# Nanobody substitutions against an antitoxin SocA-like Panacea domain-containing protein

Target, an antitoxin SocA-like Panacea domain-containing protein from Bacteroidales (possibly a single domain of it): MNKIFAFDYMLSLFEQWYKEEGKESMNFQNCSKLSVLKLLFLTAAPKREGARDLLDVFNNFHALPYGPVESDIYNAIQDNRLPSYIVTERSIIKKENVILPYRIEDYTQVKDAVNTLKEKNEHLILLNAFSLVEITHKWESWRQSITFARLMEMSSYKMTIESIRNDRNKYFE

Starting nanobody (VHH): QLQLVESGGGLVQAGGSMRLSCAASRNVDNAIIGWHRQAPGKQRELVAKIAYDLAIYADSVKGRFTISRDNTKNTVYLQMNSLKVEDTAVYYCAAQYPDRDYDYWGQGTQVTVSS

Structure prediction before any mutation:
């Protein structure tokens, strides 16, 4: 799976999930970059001990003050490299007339991960960005890495795949 | 809230050893715990700090001082060897949490190194 295409597809699944749970007056295009970056972490991480995850695809999470960030996806957002979306600080704009450069049937693991997250908390998609940040702050893998960043006087610190998989404090609510 | 109490200071001859203790009133496993010192007429300076099993030292104390922790006792230690007159200061324990904007400070303990 290509990391950028996997996230592009994931955003389409978030949009569908938002439509299912949101009221008619609510609009996915008003979601923020911060929100979808936190939802990316919660989707990619294992939802229970030993569960399947997407961390072989999304393998570059760093601990920042506002929670885990997949640095390659952050850069792809900043450089407008997503096929179907433009993601800004305050909005998500769906591009028109896109011919997808990938087949969605090659990305079924992304759909499975989103569905598993939805089963954990079907209202998660509606939470504001700061509520999502607070959820990610409860993860020991984030707390350890951000502590190392502060100890070393760095702005961020890599979260290892092992630390995320072995985290005893997996929070989704 | 969190209280930090230093102990173990006093008078020691140059070349001697001393161990300082910093007792926390509650669990500090997820905090950065550090020792700072302030000599007369000088600004407070970092001596050493520890998070989990990783420690950082000021250049002036490397090889002579060791910071350690005992999480079962909520206590952080500073072992000071090969003490110099220049190590004379009030030593303060501090705690910093990654999700907060401020530090917690102890009252300090005097260390005096005589020639």
């Amino acid at each position: 799976m290509n990391k950028i295409f996997a996230f592009d597809y994931m955003l389409s699944l978030f949009e569908q999930w938002y439509k299912e749970e949101g009221k008619e007056s609510m609009n996915f295009q008003n979601c923020s970059k911060l929100s979808v970056l936190k939802l990316l972490f919660l989707t990619a991480a294992p939802k229970r001990e030993g569960a399947r995850d997407l961390l072989d695809v999304f393998n570059n999470f760093h601990a920042l003050p506002y929670g885990p960030v997949e640095s390659d996806i952050y850069n792809a957002i900043q450089d407008n490299r997503l096929p179907s979306y433009i993601v800004t600080e305050r909005s998500i704009i769906k591009k028109e007339n896109v011919i997808l450069p990938y087949r969605i049937e090659d990305y079924t693991q992304v759909k499975d991960a989103v569905n598993t997250l939805k089963e954990k908390n079907e209202h998660l998609i509606l939470l504001n960005a700061f509520s999502l940040v607070e959820i990610t702050h409860k993860w020991e893998s984030w707390r350890q890495s951000i502590t190392f960043a502060r100890l070393m006087e760095m702005s961020s610190y890599k979260m290892t795949i092992e630390s995320i998989r072995n985290d005893r404090n997996k929070y989704f609510e | 809230q969190l209280q930090l109490v230093e102990s173990g200071g006093g008078l020691v001859q140059a070349g001697g050893s001393m161990r300082l203790s910093c007792a926390a009133s509650r669990n500090v496993d997820n905090a950065i715990i550090g020792w700072h010192r302030q000599a007369p007429g000088k600004q407070r300076e970092l001596v050493a700090k520890i998070a989990y099993d990783l420690a950082i030292y000021a250049d002036s104390v490397k090889g002579r001082f060791t910071i350690s922790r005992d999480n079962t006792k909520n206590t952080v230690y500073l072992q000071m060897n090969s003490l110099k007159v220049e190590d004379t200061a009030v030593y303060y324990c501090a705690a910093q949490y990654p999700d907060r904007d401020y530090d917690y400070w102890g009252q300090g303990t005097q260390v005096t190194v005589s020639s």

The site was a mostly helical stretch of the target, from His137 to the loop residue Glu153. It offered charged side chains (Glu140, Arg143, Arg150, Glu153), polar ones (His137, Gln144, Thr147) and hydrophobic ones (Trp142, Ile146, Phe148, Leu151, Met152).

Nothing here was measured: the structures and the effects on binding are computed estimates, presumed to be reasonable. Residues are numbered sequentially along each chain, without an antibody numbering scheme. Every substitution was made in the binder, on the running best, which at first was the starting design.

## Trial 1: I56E

Ile56 in CDR2 was replaced with negatively charged glutamate. The starting design could not be placed reliably on the target, so the isoleucine had no assignable partners. Predicted affinity was lower, and the start remained the running best.

The variant's placement was uncertain too. Losing a hydrophobic side chain may have mattered, but no contacts could confirm this.

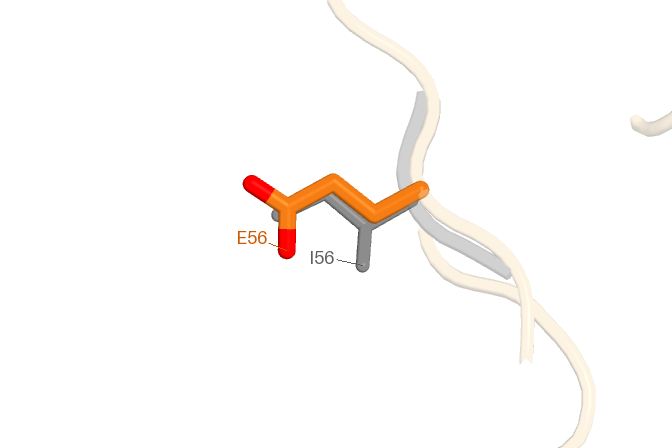
I56E, with the old binder laid onto the new pose and no target residue near enough to draw; close-ups show the old side chain in gray, the new one in orange and target residues in blue. The close-ups each come from a single predicted structure, whose polar contacts are dashed; the text follows the consensus of the predictions, so the two can differ.

## Trial 2: A51E

Glutamate next took the place of CDR2's Ala51, whose contacts were likewise unknown. The variant was predicted to bind more weakly than the start and was set aside.

No dependable pose emerged. Glutamate adds both bulk and charge where there was only a methyl group, and either could have been unfavorable.

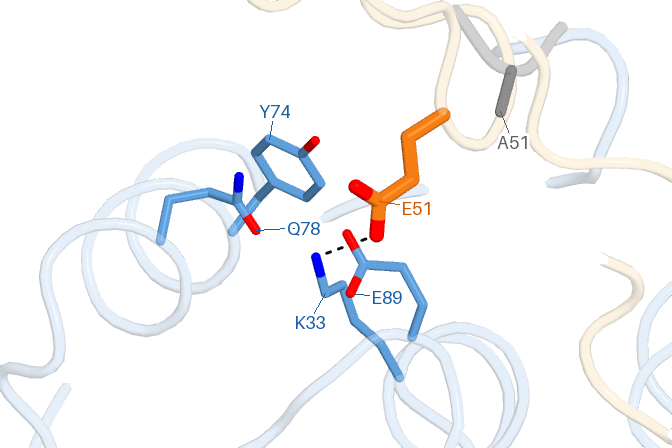
A51E, with the old binder laid onto the new pose, beside target Lys33, Tyr74, Gln78 and Glu89.

## Trial 3: L54F

Leu54, another CDR2 residue without established partners, became phenylalanine. The predicted effect was negative, so leucine stayed.

The binding geometry remained unresolved. Since both residues are hydrophobic, the size or flat shape of the ring was a plausible cause.

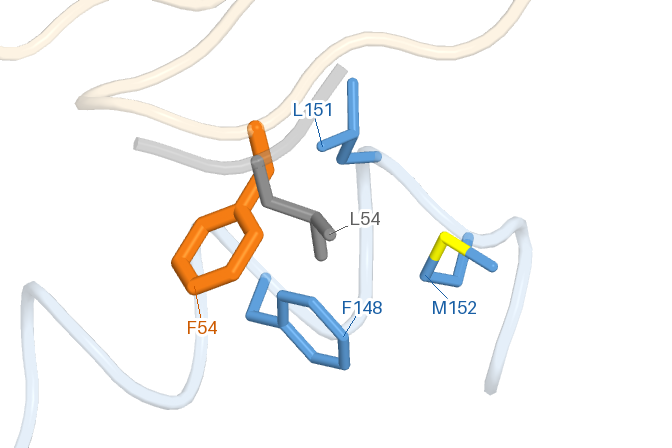
L54F with target Phe148, Leu151 and Met152.

## Trial 4: K49Q

This trial exchanged Lys49 in CDR2 for glutamine. What the lysine touched in the starting design could not be determined. Predicted affinity decreased, and the substitution was dropped.

Gln49 had no trustworthy contacts either. Glutamine is polar but shorter and neutral, suggesting that lysine's reach or charge was useful.

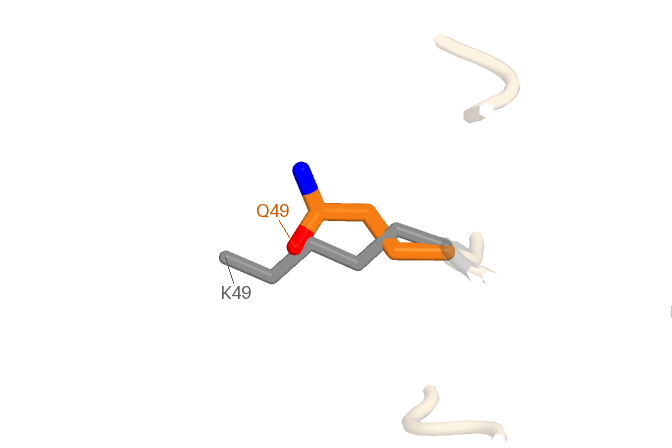
K49Q, with the old binder laid onto the new pose and no target residue within drawing range.

## Trial 5: P98V

In CDR3, Pro98, also without defined contacts, was changed to valine. The substitution was predicted to impair binding relative to the start, and proline was retained.

The complex was again too uncertain to interpret. Proline restricts the backbone, so replacing it may have loosened a useful loop shape.

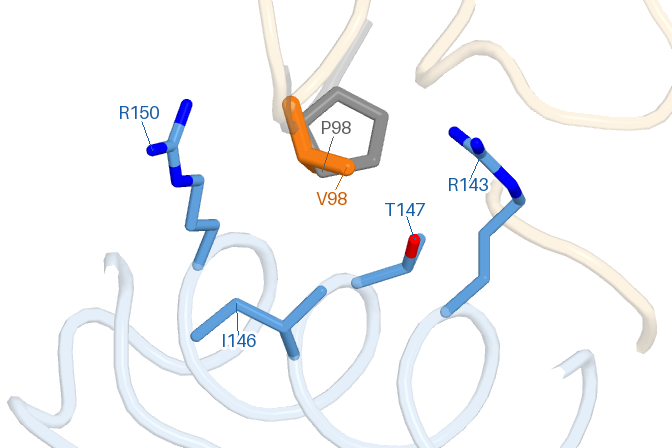
P98V with target Arg143, Ile146, Thr147 and Arg150.

## Trial 6: A51L

Ala51 in CDR2, its neighbors still undetermined, was replaced with leucine. Predicted affinity was lower than for the start, which remained the running best.

This variant also lacked a reliable pose. With both a charged and a hydrophobic replacement disfavored, their greater size was the simplest shared explanation.

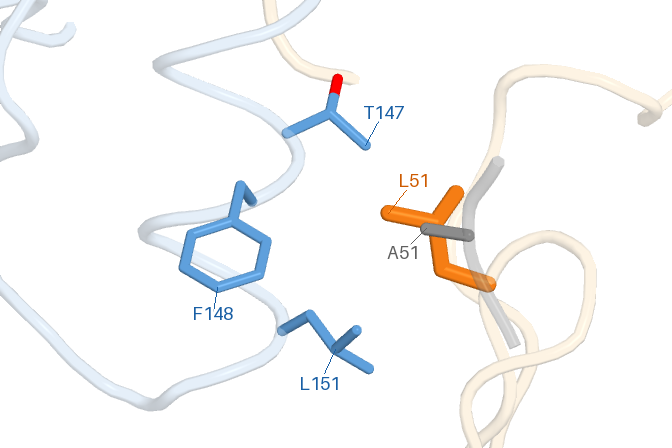
A51L with target Thr147, Phe148 and Leu151.

## Trial 7: Y52F

Changing Tyr52 to phenylalanine removed just the hydroxyl from a CDR2 side chain whose partners were unknown. The resulting nanobody was predicted to bind more weakly, and tyrosine was kept.

Its position on the target stayed ambiguous. The comparison suggested a role for the hydroxyl, perhaps in hydrogen bonding.

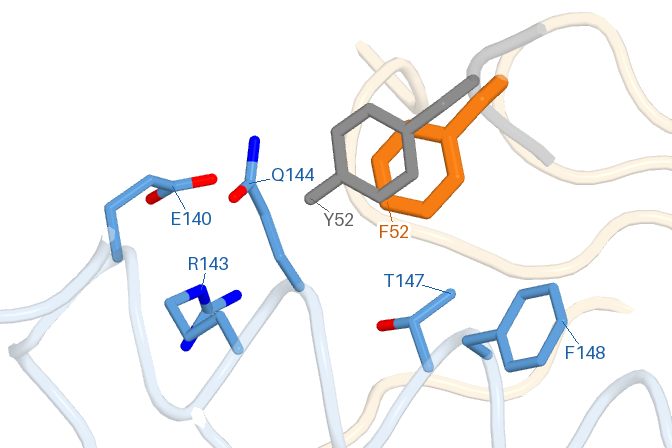
Y52F with target Glu140, Arg143, Gln144, Thr147 and Phe148.

## Trial 8: Y97E

Tyr97 in CDR3, which had no assignable contacts, became glutamate. Predicted affinity increased, and the Y97E variant became the running best.

The nanobody could now be placed with confidence, although Glu97 only grazed target Arg150. An acidic residue may have suited the nearby positive charge, or removing the aromatic ring may have let the loop settle. So marginal a contact did not explain the result by itself.

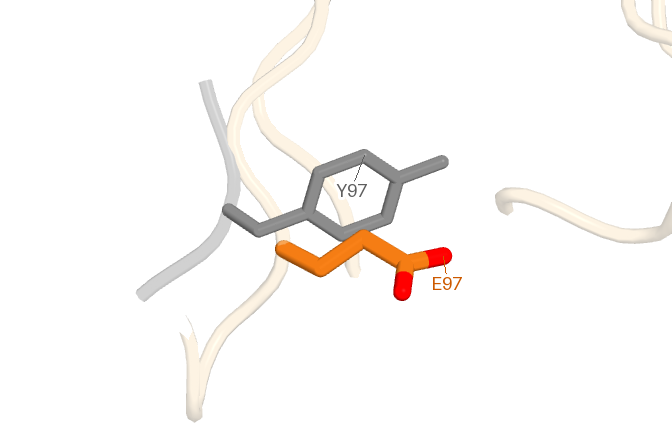
Y97E, with no target residue close enough to be drawn.

## Trial 9: N30S

Serine replaced Asn30 in CDR1, which had a hydrogen bond to target Glu140 and a backbone hydrogen bond with target Thr147. The substitution was predicted to improve binding and was carried forward with Y97E.

Ser30 preserved both bonds, and binder Tyr52 gained a hydrogen bond to target Glu140. The shorter side chain probably left room for the two hydroxyls to share one carboxylate.

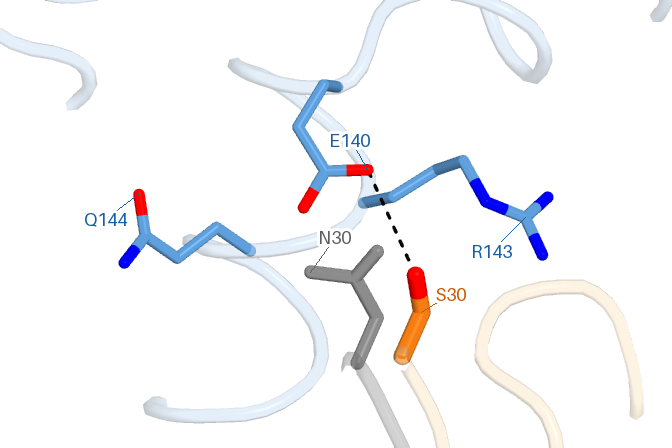
N30S with target Glu140, Arg143 and Gln144.

## Trial 10: D99L

Asp99 in CDR3 lay against target His137 and Trp142 and was changed to leucine. Predicted affinity was much lower, leaving the running best unchanged.

Leu99 kept both neighbors and also reached target Pro65, but binder Pro98 lost its packing against target Arg143. Leucine may have shifted the loop, and it removed a negative charge that plausibly complemented the target's arginines. An added hydrophobic contact apparently did not compensate.

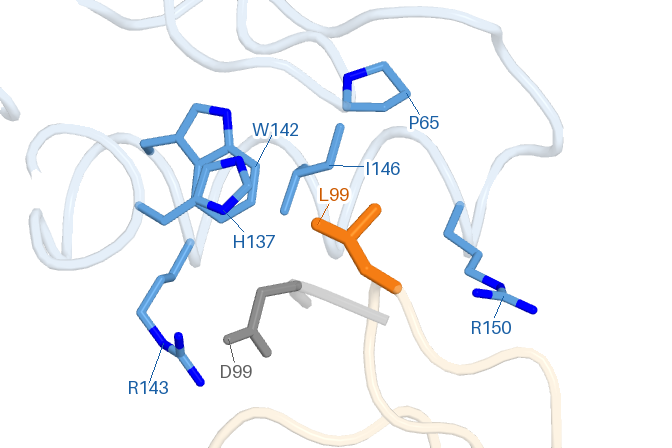
D99L with target Pro65, His137, Trp142, Arg143, Ile146 and Arg150.

## Trial 11: K49P

Proline was substituted for Lys49, which in the running best rested on target Leu151. The predicted effect was strongly negative, and lysine stayed.

The variant no longer had a well-defined pose. As with glutamine, the long, positively charged side chain was lost, a likely cost in itself. Proline also lacks a backbone NH and may have distorted the strand at the base of CDR2.

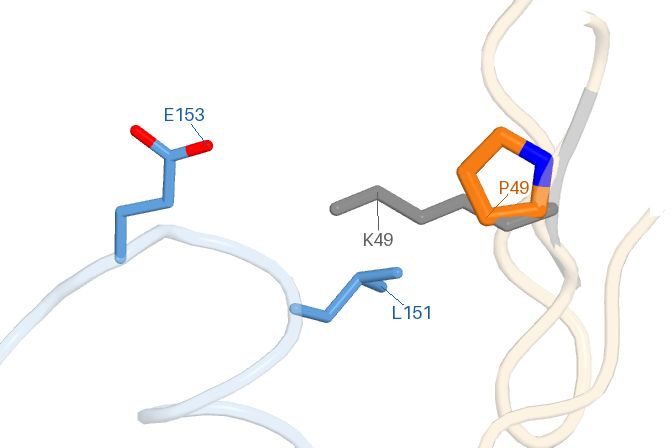
K49P, with the variant laid onto the earlier design's pose, beside target Leu151 and Glu153.

## Trial 12: I32L

Ile32 in CDR1, in contact with target Thr147, Arg150 and Leu151, was exchanged for its isomer leucine. This variant was predicted to bind much more tightly. It became the running best, carrying N30S, I32L and Y97E.

Leu32 still met target Arg150 and Leu151 but no longer Thr147. Elsewhere, binder Ala51 gained packing against target Phe148, and binder Gln96 against target Arg150. Moving the side-chain branch one carbon away from the backbone may have let the neighboring loops seat more closely on the helix.

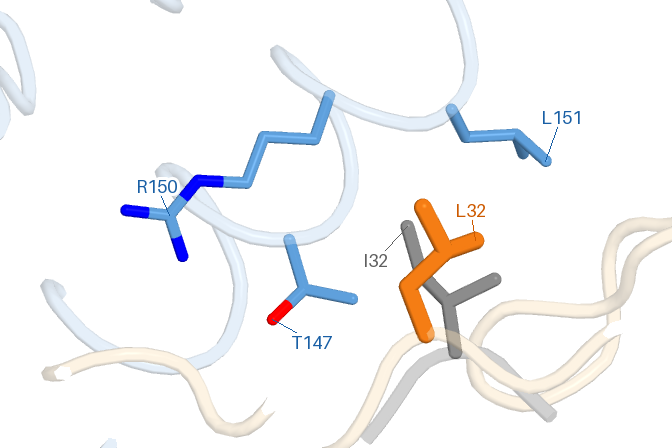
I32L with target Thr147, Arg150 and Leu151.

## Trial 13: S30T

Ser30 was changed to threonine. The serine had hydrogen-bonded to target Glu140, touched target Arg143 and shared a backbone hydrogen bond with target Thr147. Predicted affinity decreased, so serine was retained.

Thr30 kept only the backbone bond, although binder Asp99 gained a salt bridge with target Arg143. The added methyl group probably turned the hydroxyl away from target Glu140. Together with the asparagine comparison, this suggested a tight space suited to a very small polar residue.

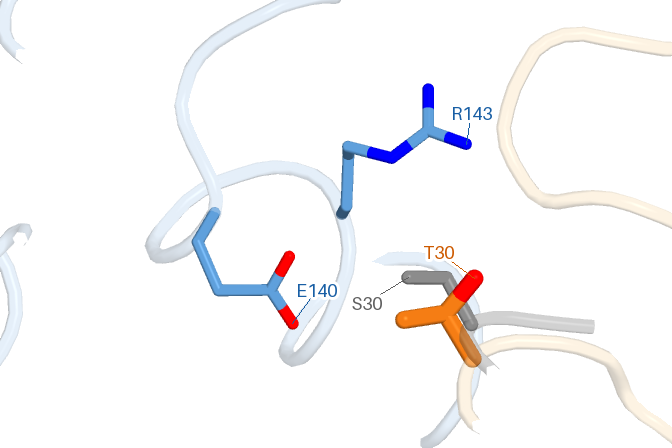
S30T with target Glu140 and Arg143.

## Trial 14: A31S

Ala31 in CDR1, which only brushed target Thr147, became serine. Predicted affinity was essentially unchanged, and the running best kept alanine.

Ser31 made the same glancing contact. Its hydroxyl found no bonding partner on the target and seemed small enough to be tolerated.

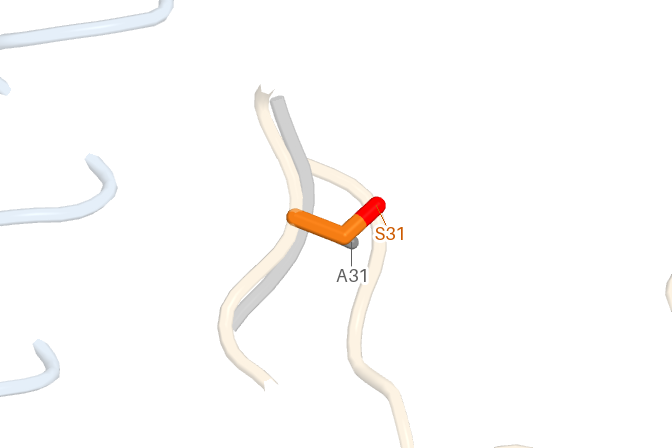
A31S, with no target residue near enough to show.

## Trial 15: Y52G

Glycine replaced Tyr52, which hydrogen-bonded to target Glu140 and lay across target Gln144, Thr147 and Phe148. The substitution was predicted to impair binding severely and was not kept.

Gly52 made no consistent contact with the target. A salt bridge appeared between binder Asp99 and target Arg143, but seemingly could not offset the loss. Read alongside Y52F, the result suggested that tyrosine contributed through both its ring and its hydroxyl.

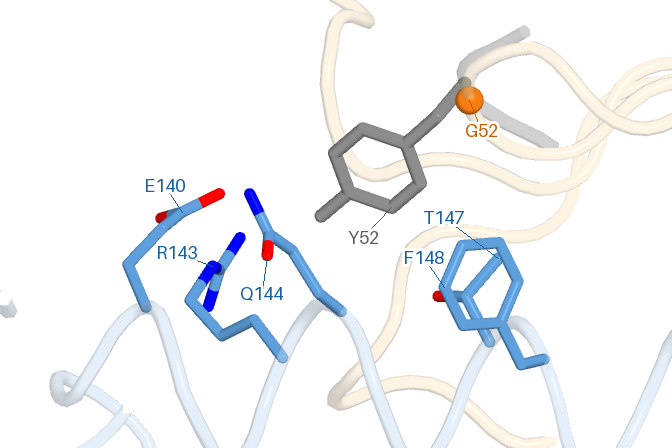
Y52G with target Glu140, Arg143, Gln144, Thr147 and Phe148.

## Trial 16: K49L

Lys49 was replaced with leucine. By now the lysine leaned on target Leu151, hydrogen-bonded to that residue's backbone and formed a salt bridge with target Glu153. Predicted affinity decreased sharply, and the running best stood.

The variant could not be positioned reliably. Leucine offers hydrophobic surface but has no amino group for either polar interaction. All three replacements tried here removed a positive charge on a long tether, which was probably the important feature.

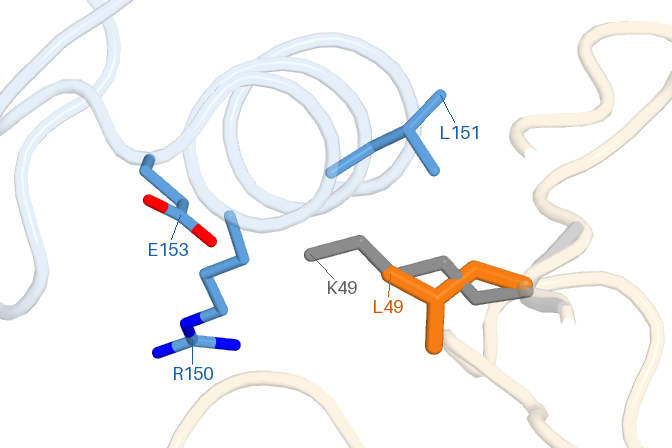
K49L, with the variant laid onto the earlier design's pose, beside target Arg150, Leu151 and Glu153.

## Trial 17: A31N

Asparagine was tried in place of Ala31, which was in faint contact with target Thr147. The variant was predicted to bind more weakly, so alanine stayed.

Asn31 touched the same residue just as lightly, and the contacts did not explain the difference. Because serine was tolerated, the larger amide may have disturbed CDR1.

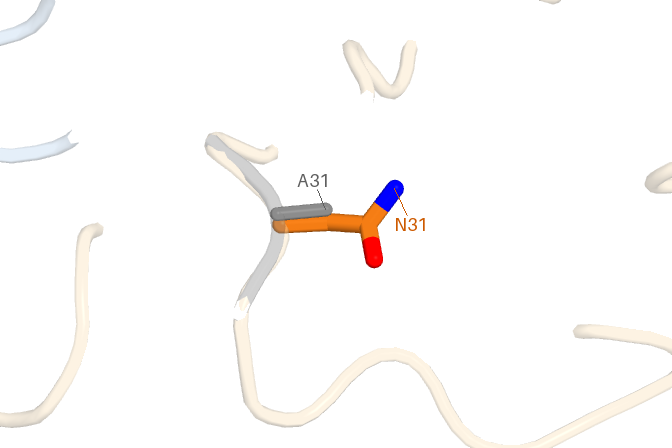
A31N, with no target residue within drawing range.

## The design with N30S, I32L and Y97E

The best variant of the series was the one from trial 12: QLQLVESGGGLVQAGGSMRLSCAASRNVDSALIGWHRQAPGKQRELVAKIAYDLAIYADSVKGRFTISRDNTKNTVYLQMNSLKVEDTAVYYCAAQEPDRDYDYWGQGTQVTVSS

It was predicted to bind much more tightly than the start, and its interface was modelled with confidence.

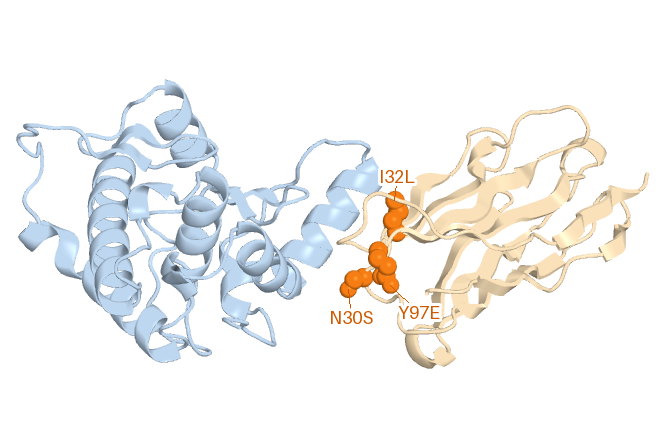
The whole final complex, with the target in pale blue, the binder in pale orange and binder Ser30, Leu32 and Glu97 as orange spheres.

## What this target wants from a binder

The predictions favored well-fitted aliphatic side chains around target Phe148, Leu151 and Met152. Binder Leu32, Ala51, Leu54 and Ile56 all converged on target Leu151. Shape appeared to matter, with leucine preferred over isoleucine at position 32 and over phenylalanine at 54, and alanine over both larger residues tried at 51.

Polar anchors flanked this patch. On one side, target Glu140 took hydrogen bonds from binder Ser30 and Tyr52, favoring a small hydroxyl residue and an aromatic one. On the other, binder Lys49 supplied the length and charge to reach target Glu153 and the backbone of target Leu151.

In CDR3, the predictions favored glutamate at 97, proline at 98 and aspartate at 99. Binder Glu97, Pro98 and Arg100 held target Arg150 through backbone hydrogen bonds, while binder Pro98 and Asp99 covered target Trp142, so loop shape probably mattered along with charge.

The changes most strongly disfavored by the predictions were proline or leucine at binder position 49, glycine at 52 and leucine at 99. Smaller predicted penalties argued against glutamine at 49, phenylalanine at 52, glutamate at 56, valine at 98, and the residues larger than serine tried at 30 and 31.